# Mutations in a minibinder against a DUF5655 domain-containing protein

Target, a DUF5655 domain-containing protein from Actinomycetes (possibly one domain of it): MVRKHEDGLGDEALRQATGRGREEWRAHLLETGAREWDHARIARHLVEVEGVDGWWAQGITVDFEQAHQGRLPGQQKDGTFSVSVTRTLPAARLEALDAVTTAVTARHGEPHSANRAARYPVVRWRLDDGTRLSATAQPEKATGTPVSLTRERLPGHPEMEGAREEIVALLEEVAHRVG

Starting minibinder, 66 residues: NAFLYLKEHGFDKELYLEFARYLEKGGDPDEEFGASDDPDDPSSRMARYAVEFYEETRPLFEKELQ

The site spans helices, strands and loops of the target. Its helices present W55, Q58, G59 and V62, while its strands and loops carry Y120 and many charged residues, including R119, R124, R126, R132, K141 and E152.

All structures and binding changes here are computed predictions, not measurements. Each mutant is built on and compared with the reference, the best design so far. Residues belong to the binder unless marked as the target's.

## E52→W

E52 lies in helix 4 of the starting design, which has no reliable placement on the target. The mutant ranks lower and is dropped. Its placement is also uncertain, so contacts cannot explain the difference.

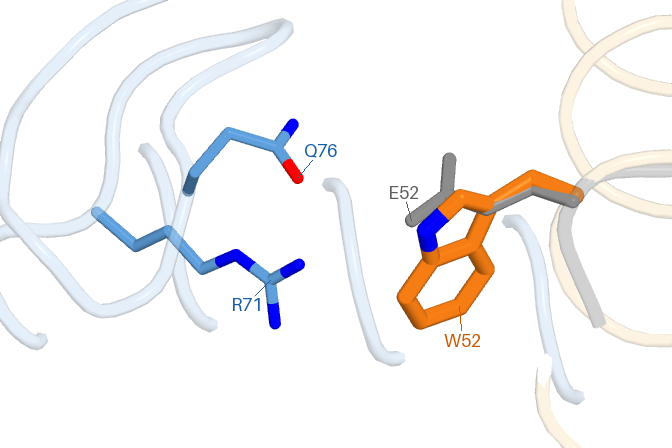
E52→W near target R71 and Q76, with the old binder laid onto the new pose (old side chain gray, new one orange, target residues blue). Here and below, any dashes link polar atoms that lie close in one sampled model; only those that persist from model to model count as bonds in the text.

## H9→Q/P42→A

H9 is in helix 1 and P42 in helix 4, and neither has contacts that can be assigned. This mutant is predicted to bind more tightly and becomes the reference.

The binder now has a defined pose. Q9 makes backbone-mediated hydrogen bonds to target Q138 and S148 and also bonds to target T150, while A42 grazes target S134 and E152. Glutamine may anchor helix 1 and alanine may steady helix 4, but their effects cannot be separated.

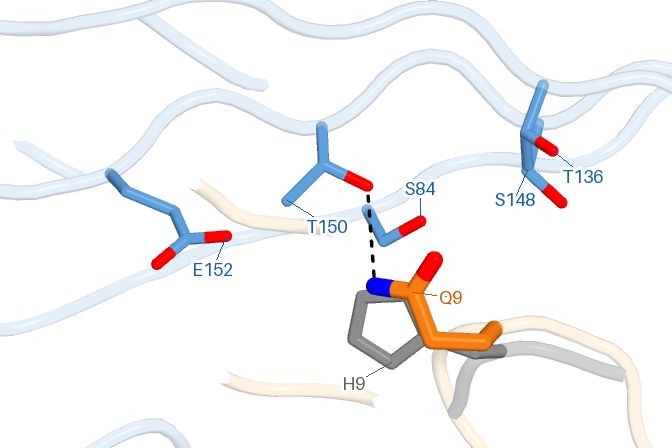
H9→Q with target S84, T136, S148, T150 and E152.

## E32→Y

E32, in helix 3, lies against target R119 and Y120, pairs with their backbone through its own, and forms a salt bridge with that arginine. The tyrosine mutant ranks higher and is carried forward.

Y32 gives up the salt bridge but keeps the backbone bonds and packing. A broad ring probably suits the flat arginine and tyrosine groups here better than a charge does.

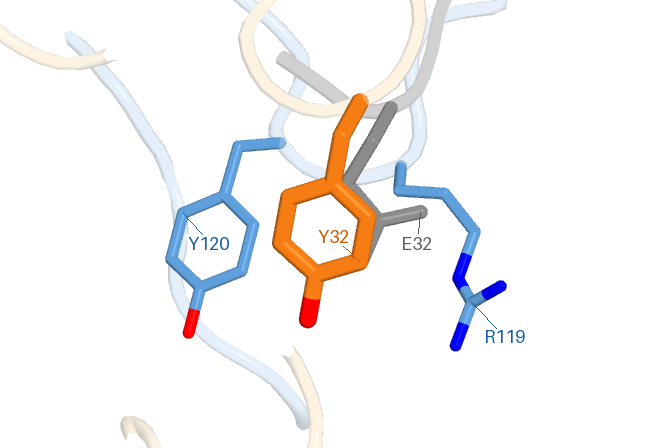
E32→Y beside target R119 and Y120.

## K7→H/E31→I/F33→Y

K7 in helix 1 brushes target W55. In helix 3, E31 skims target A118 and R119, and F33 rests on target Y120. The mutant is expected to be a much weaker binder, so the reference stands.

It can no longer be placed reliably. An added hydroxyl at position 33 could disturb packing, but any of the three mutations may be responsible.

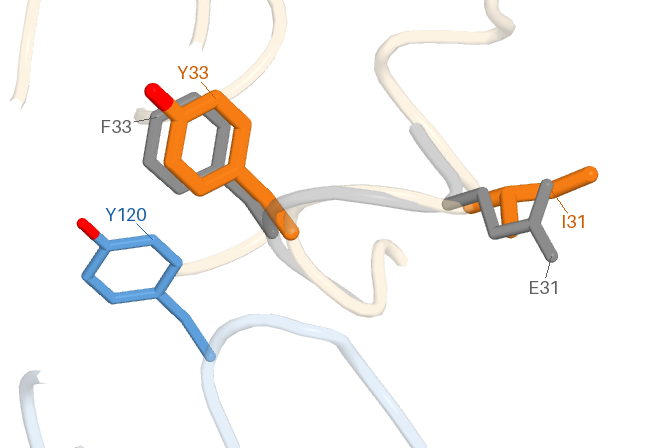
F33→Y/E31→I near target Y120.

## D38→Q

The loop residue D38 forms salt bridges with target R126 and R132. Replacing it gives a mutant that ranks far lower, and D38 stays.

This mutation alone leaves the pose uncertain. Glutamine is neutral and longer, which suggests that the arginine pair needs a compact, negatively charged partner.

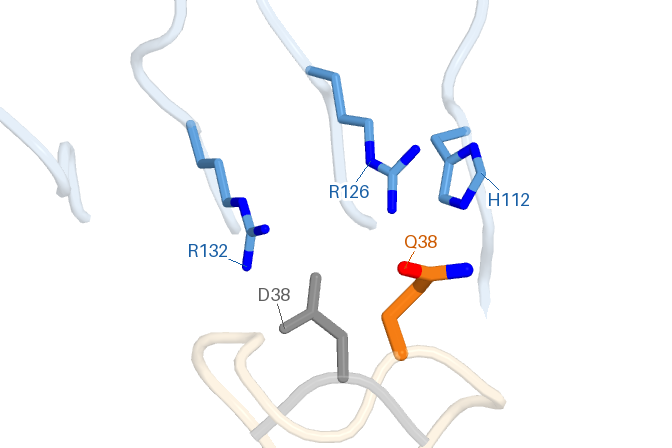
D38→Q with target H112, R126 and R132.

## F3→L/F11→N

F3 in helix 1 covers target W55, Q58, G59 and V62, and F11 in the following loop leans on target Y120. Binding is predicted to be much weaker, and neither mutation is kept.

No dependable pose remains. Losing aromatic surface at two separate patches is a plausible cause, though each one's share is unknown.

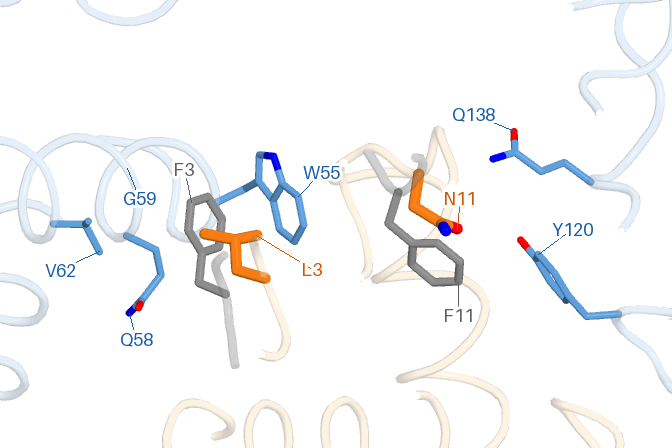
F3→L/F11→N laid onto the earlier design's pose, with target W55, Q58, G59, V62, Y120 and Q138.

## L15→D/E31→S/R45→K

L15 in helix 2 sits against target Q138 and P139, E31 skims target A118 and R119, and R45 in helix 4 forms a salt bridge with target E152. Expected to be a stronger binder, this mutant becomes the reference.

D15 gains a salt bridge with target K141, while S31 stays peripheral and K45 preserves the pairing with target E152. The new charge pair is the most visible explanation, but it is not tested alone.

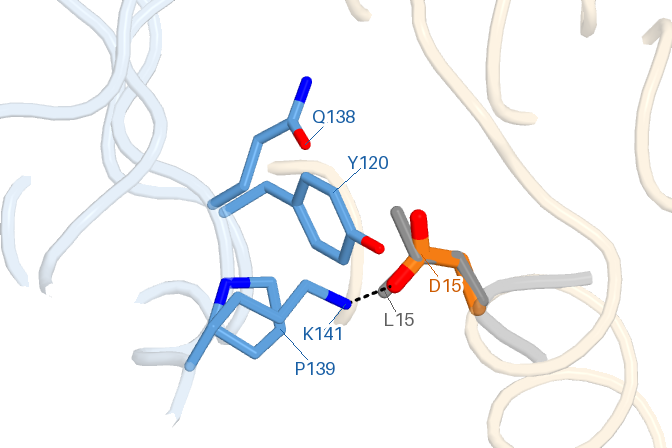
L15→D with target Y120, Q138, P139 and K141.

## K7→L/S31→E/Y32→F

K7 now lies against target W55, S31 is at the edge of target A118 and R119, and Y32 holds target R119 and Y120 through packing and backbone bonds. The mutant ranks far lower and is discarded.

L7 only grazes target W55, E31 and F32 keep their predecessors' contacts, and E8 gains a backbone hydrogen bond to target S84. These modest changes do not explain so large a drop.

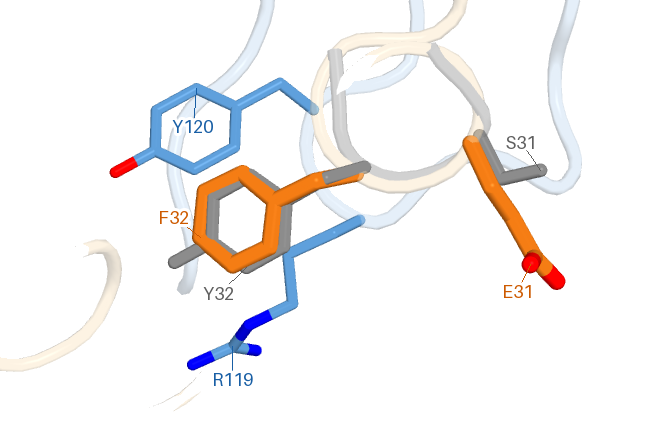
Y32→F/S31→E beside target R119 and Y120.

## G34→A/D38→N

Both positions are in the loop after helix 3, where G34 makes a backbone hydrogen bond to target R124 and D38 pairs with target R126 and R132. The mutant is predicted to bind much more weakly and is not kept.

A34 retains the backbone bond, but N38 only brushes target R132, E152 and R153. Y32 loses its backbone pairing and K45 its salt bridge. Asparagine is about the size of aspartate, which points to charge as the need at position 38, although replacing glycine may also strain the loop.

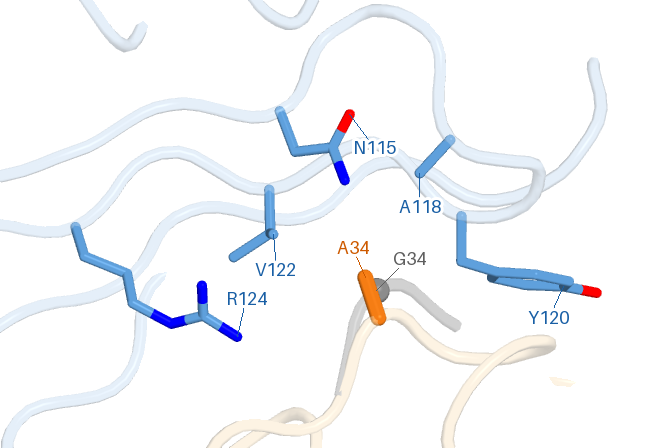
G34→A with target N115, A118, Y120, V122 and R124.

## F3→M/K7→L/F11→M

F3 contacts target W55, Q58 and G59, K7 lies on target W55, and F11 rests on target Y120. Together the mutations rank higher, and all three enter the reference.

M3 covers the same patch and also reaches target V62. L7 lightly touches target L9, W55 and G59, M11 grazes target W55 and Y120, and L60 now meets target Q58. Flexible nonpolar side chains may let the helices settle together better. K7→L also appears in a much lower-ranking mutant, so its own value is unclear.

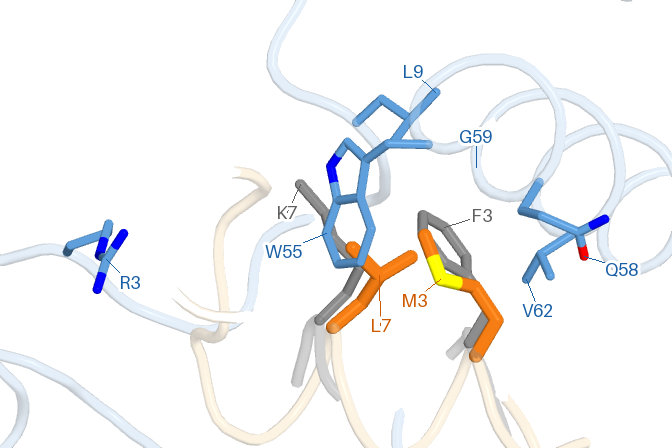
F3→M/K7→L with target R3, L9, W55, Q58, G59 and V62.

## E8→D/D15→N/F33→A

E8 in helix 1 forms a salt bridge with target R71, D15 contacts target P139 and pairs with target K141, and F33 rests on target Y120. A much weaker binder is expected, and the reference is unchanged.

Both salt bridges disappear: D8 just reaches target S84, and N15 keeps only the packing. A33 has slight contact with target A118 and Y120, and L60 leaves target Q58. Shorter reach, lost charge and a missing ring could each contribute.

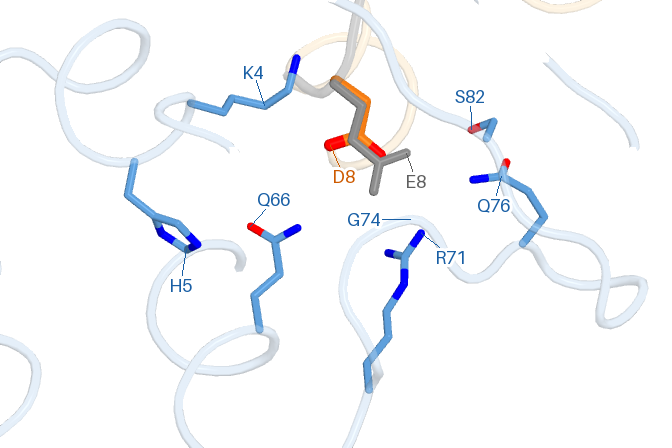
E8→D with target H5, Q66, R71, Q76 and S82.

## D12→P/K13→G/D38→L

D12, in a loop, pairs with target K141. K13 in helix 2 pairs with target D53 and lies along target W55, while D38 bridges target R126 and R132. The mutant ranks far lower and is set aside.

Its position on the target is uncertain. Losing D38 might suffice, as with D38→Q, but proline and glycine also remove charges and may disturb the start of helix 2.

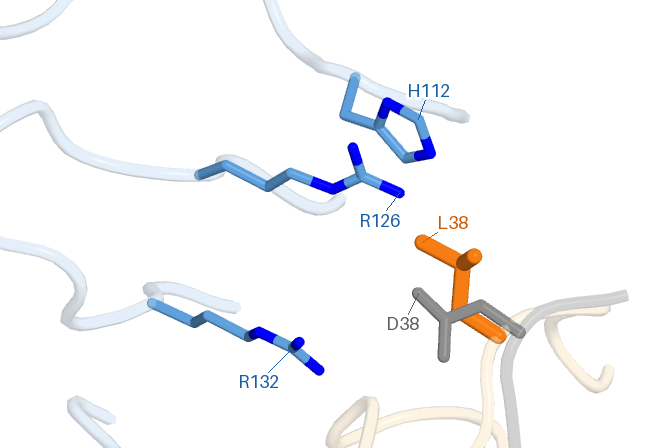
D38→L with target H112, R126 and R132.

## L4→Q/G10→S/A35→L

L4 in helix 1 nestles against target V62, Q66 and R71. In the loops, G10 makes a backbone hydrogen bond to target R3 and A35 skims target R124. Predicted binding is much weaker, so none of these is kept.

Q4 retains only target V62, S10 packs and hydrogen-bonds with target T86, and L35 grazes target N115 and R124. L7 gains contact with target G8, but D41 loses its salt bridge with target R126. The new contacts apparently fail to offset the lost packing and charge pairing.

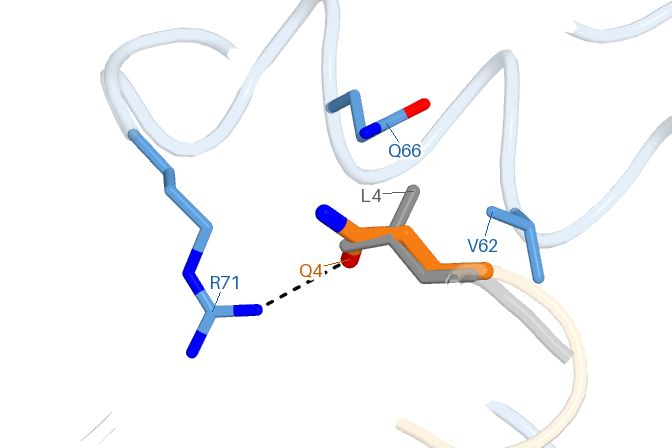
L4→Q with target V62, Q66 and R71.

## E18→S/F53→T

E18 in helix 2 forms a salt bridge with target R119, and F53 in helix 4 presses against target W55 and Q58. This mutant is predicted to bind more weakly and is dropped.

Neither smaller residue keeps a consistent target contact. L4 and L7 gain packing, but Q9 loses its bond to target Q138 and T57 leaves target Q58. Both replacements are probably too short to reach their former partners.

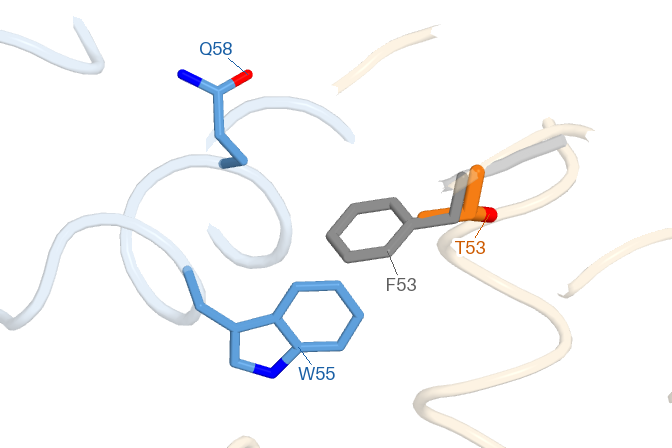
F53→T near target W55 and Q58.

## T57→L

T57 in helix 4 sits against target Q58. With leucine there the design ranks lower, so threonine stays.

L57 still meets target Q58, L7 gains packing with target W55, and Q9 gains a backbone hydrogen bond to target S148. The contacts do not account for the decline, though a small polar residue may fit better beside the glutamine.

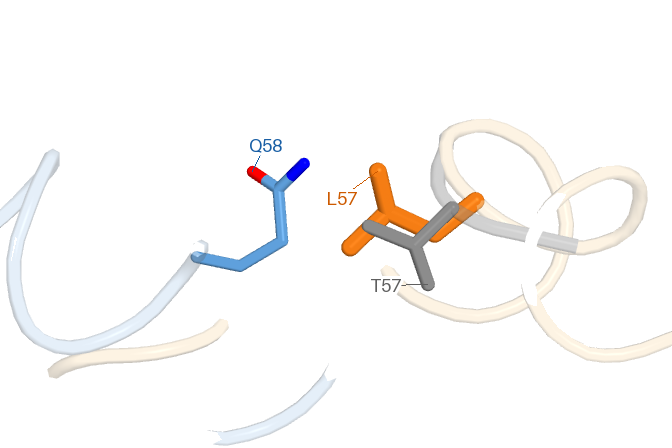
T57→L beside target Q58.

## Y5→H/E18→Y/Y32→Q

Y5 in helix 1 lightly touches target Q76 and E152, E18 pairs with target R119, and Y32 packs and makes backbone bonds with target R119 and Y120. The result is expected to be a much weaker binder and is not carried forward.

H5 grazes only target Q76, and Y18 trades the salt bridge for packing. Q32 keeps the backbone bonds but no longer lies against target Y120. A looser hold on this target loop is a likely cause, though no single mutation is isolated.

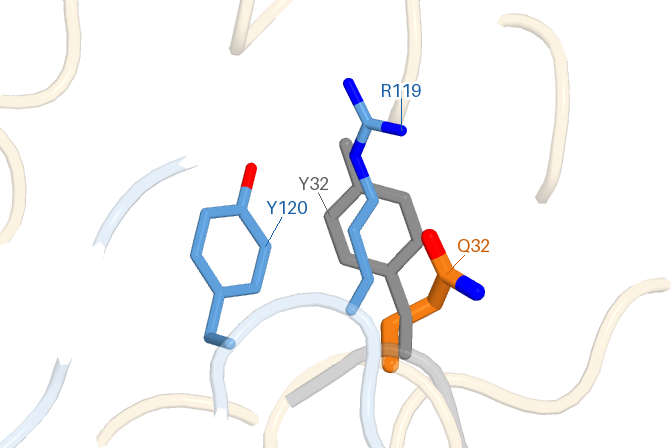
Y32→Q beside target R119 and Y120.

## F33→L/D38→M

F33 rests on target Y120, and D38 pairs with target R126 and R132. The mutant ranks far lower, leaving the reference in place.

Its pose cannot be assigned with confidence. Methionine cannot form salt bridges, so the result fits the other replacements of D38, and losing the ring at position 33 may add to the cost.

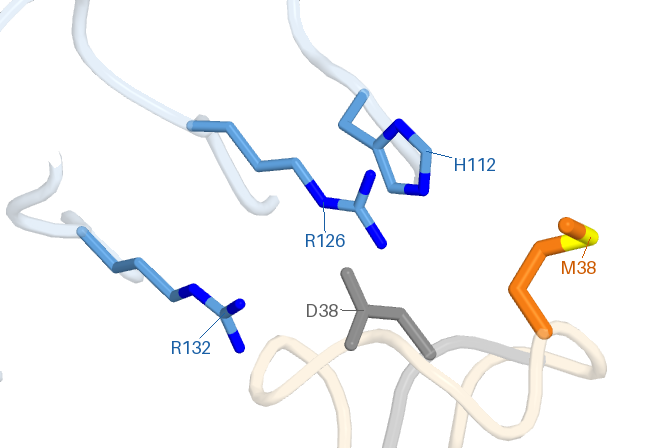
D38→M with target H112, R126 and R132.

## The final design

The best design is the reference established by F3→M/K7→L/F11→M, which also carries H9→Q/P42→A, E32→Y and L15→D/E31→S/R45→K. It ranks far higher than the start and has a confidently predicted interface.

Final sequence: NAMLYLLEQGMDKEDYLEFARYLEKGGDPDSYFGASDDPDDASSKMARYAVEFYEETRPLFEKELQ

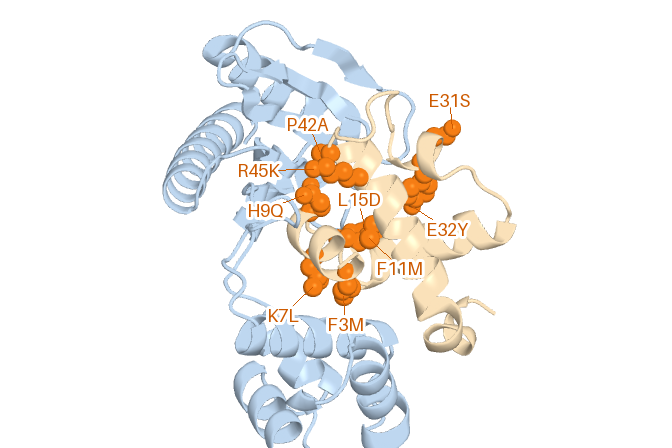
The final complex, with the target pale blue, the binder pale orange and side chains that differ from the start as orange spheres.

## What this target wants from a binder

The predictions favor acidic side chains facing the target's arginines. The clearest case is D38, paired with target R126 and R132: every mutant that neutralizes it ranks far lower, including one that changes nothing else. D41 engages the same pair and target R124, and D40 meets target R153. Further salt bridges join E8 to target R71, D12 and D15 to target K141, and E18 to target R119, while K13 and K45 answer the target's acidic D53 and E152.

Beside target R119 and Y120, the predictions favor aromatic rings. Tyrosine at position 32 outranks glutamate despite forfeiting a salt bridge. Phenylalanine at 33 also appears preferred, though it is only replaced alongside other mutations.

The helical patch from target W55 to V62 suits substantial nonpolar side chains, supplied by M3, L4, Y16, F53, L60 and F61. Extra hydrophobicity is not always favored, since threonine outranks leucine at 57. Q9 adds hydrogen bonds to target Q138 and T150.

The changes to avoid, by these predictions, are neutralizing the acidic residues, trimming the rings at 32, 33 and 53, making position 4 polar, and replacing the loop glycines G10 and G34. Apart from the need for D38, these cautions rest mainly on combined mutations and are less certain for any single position.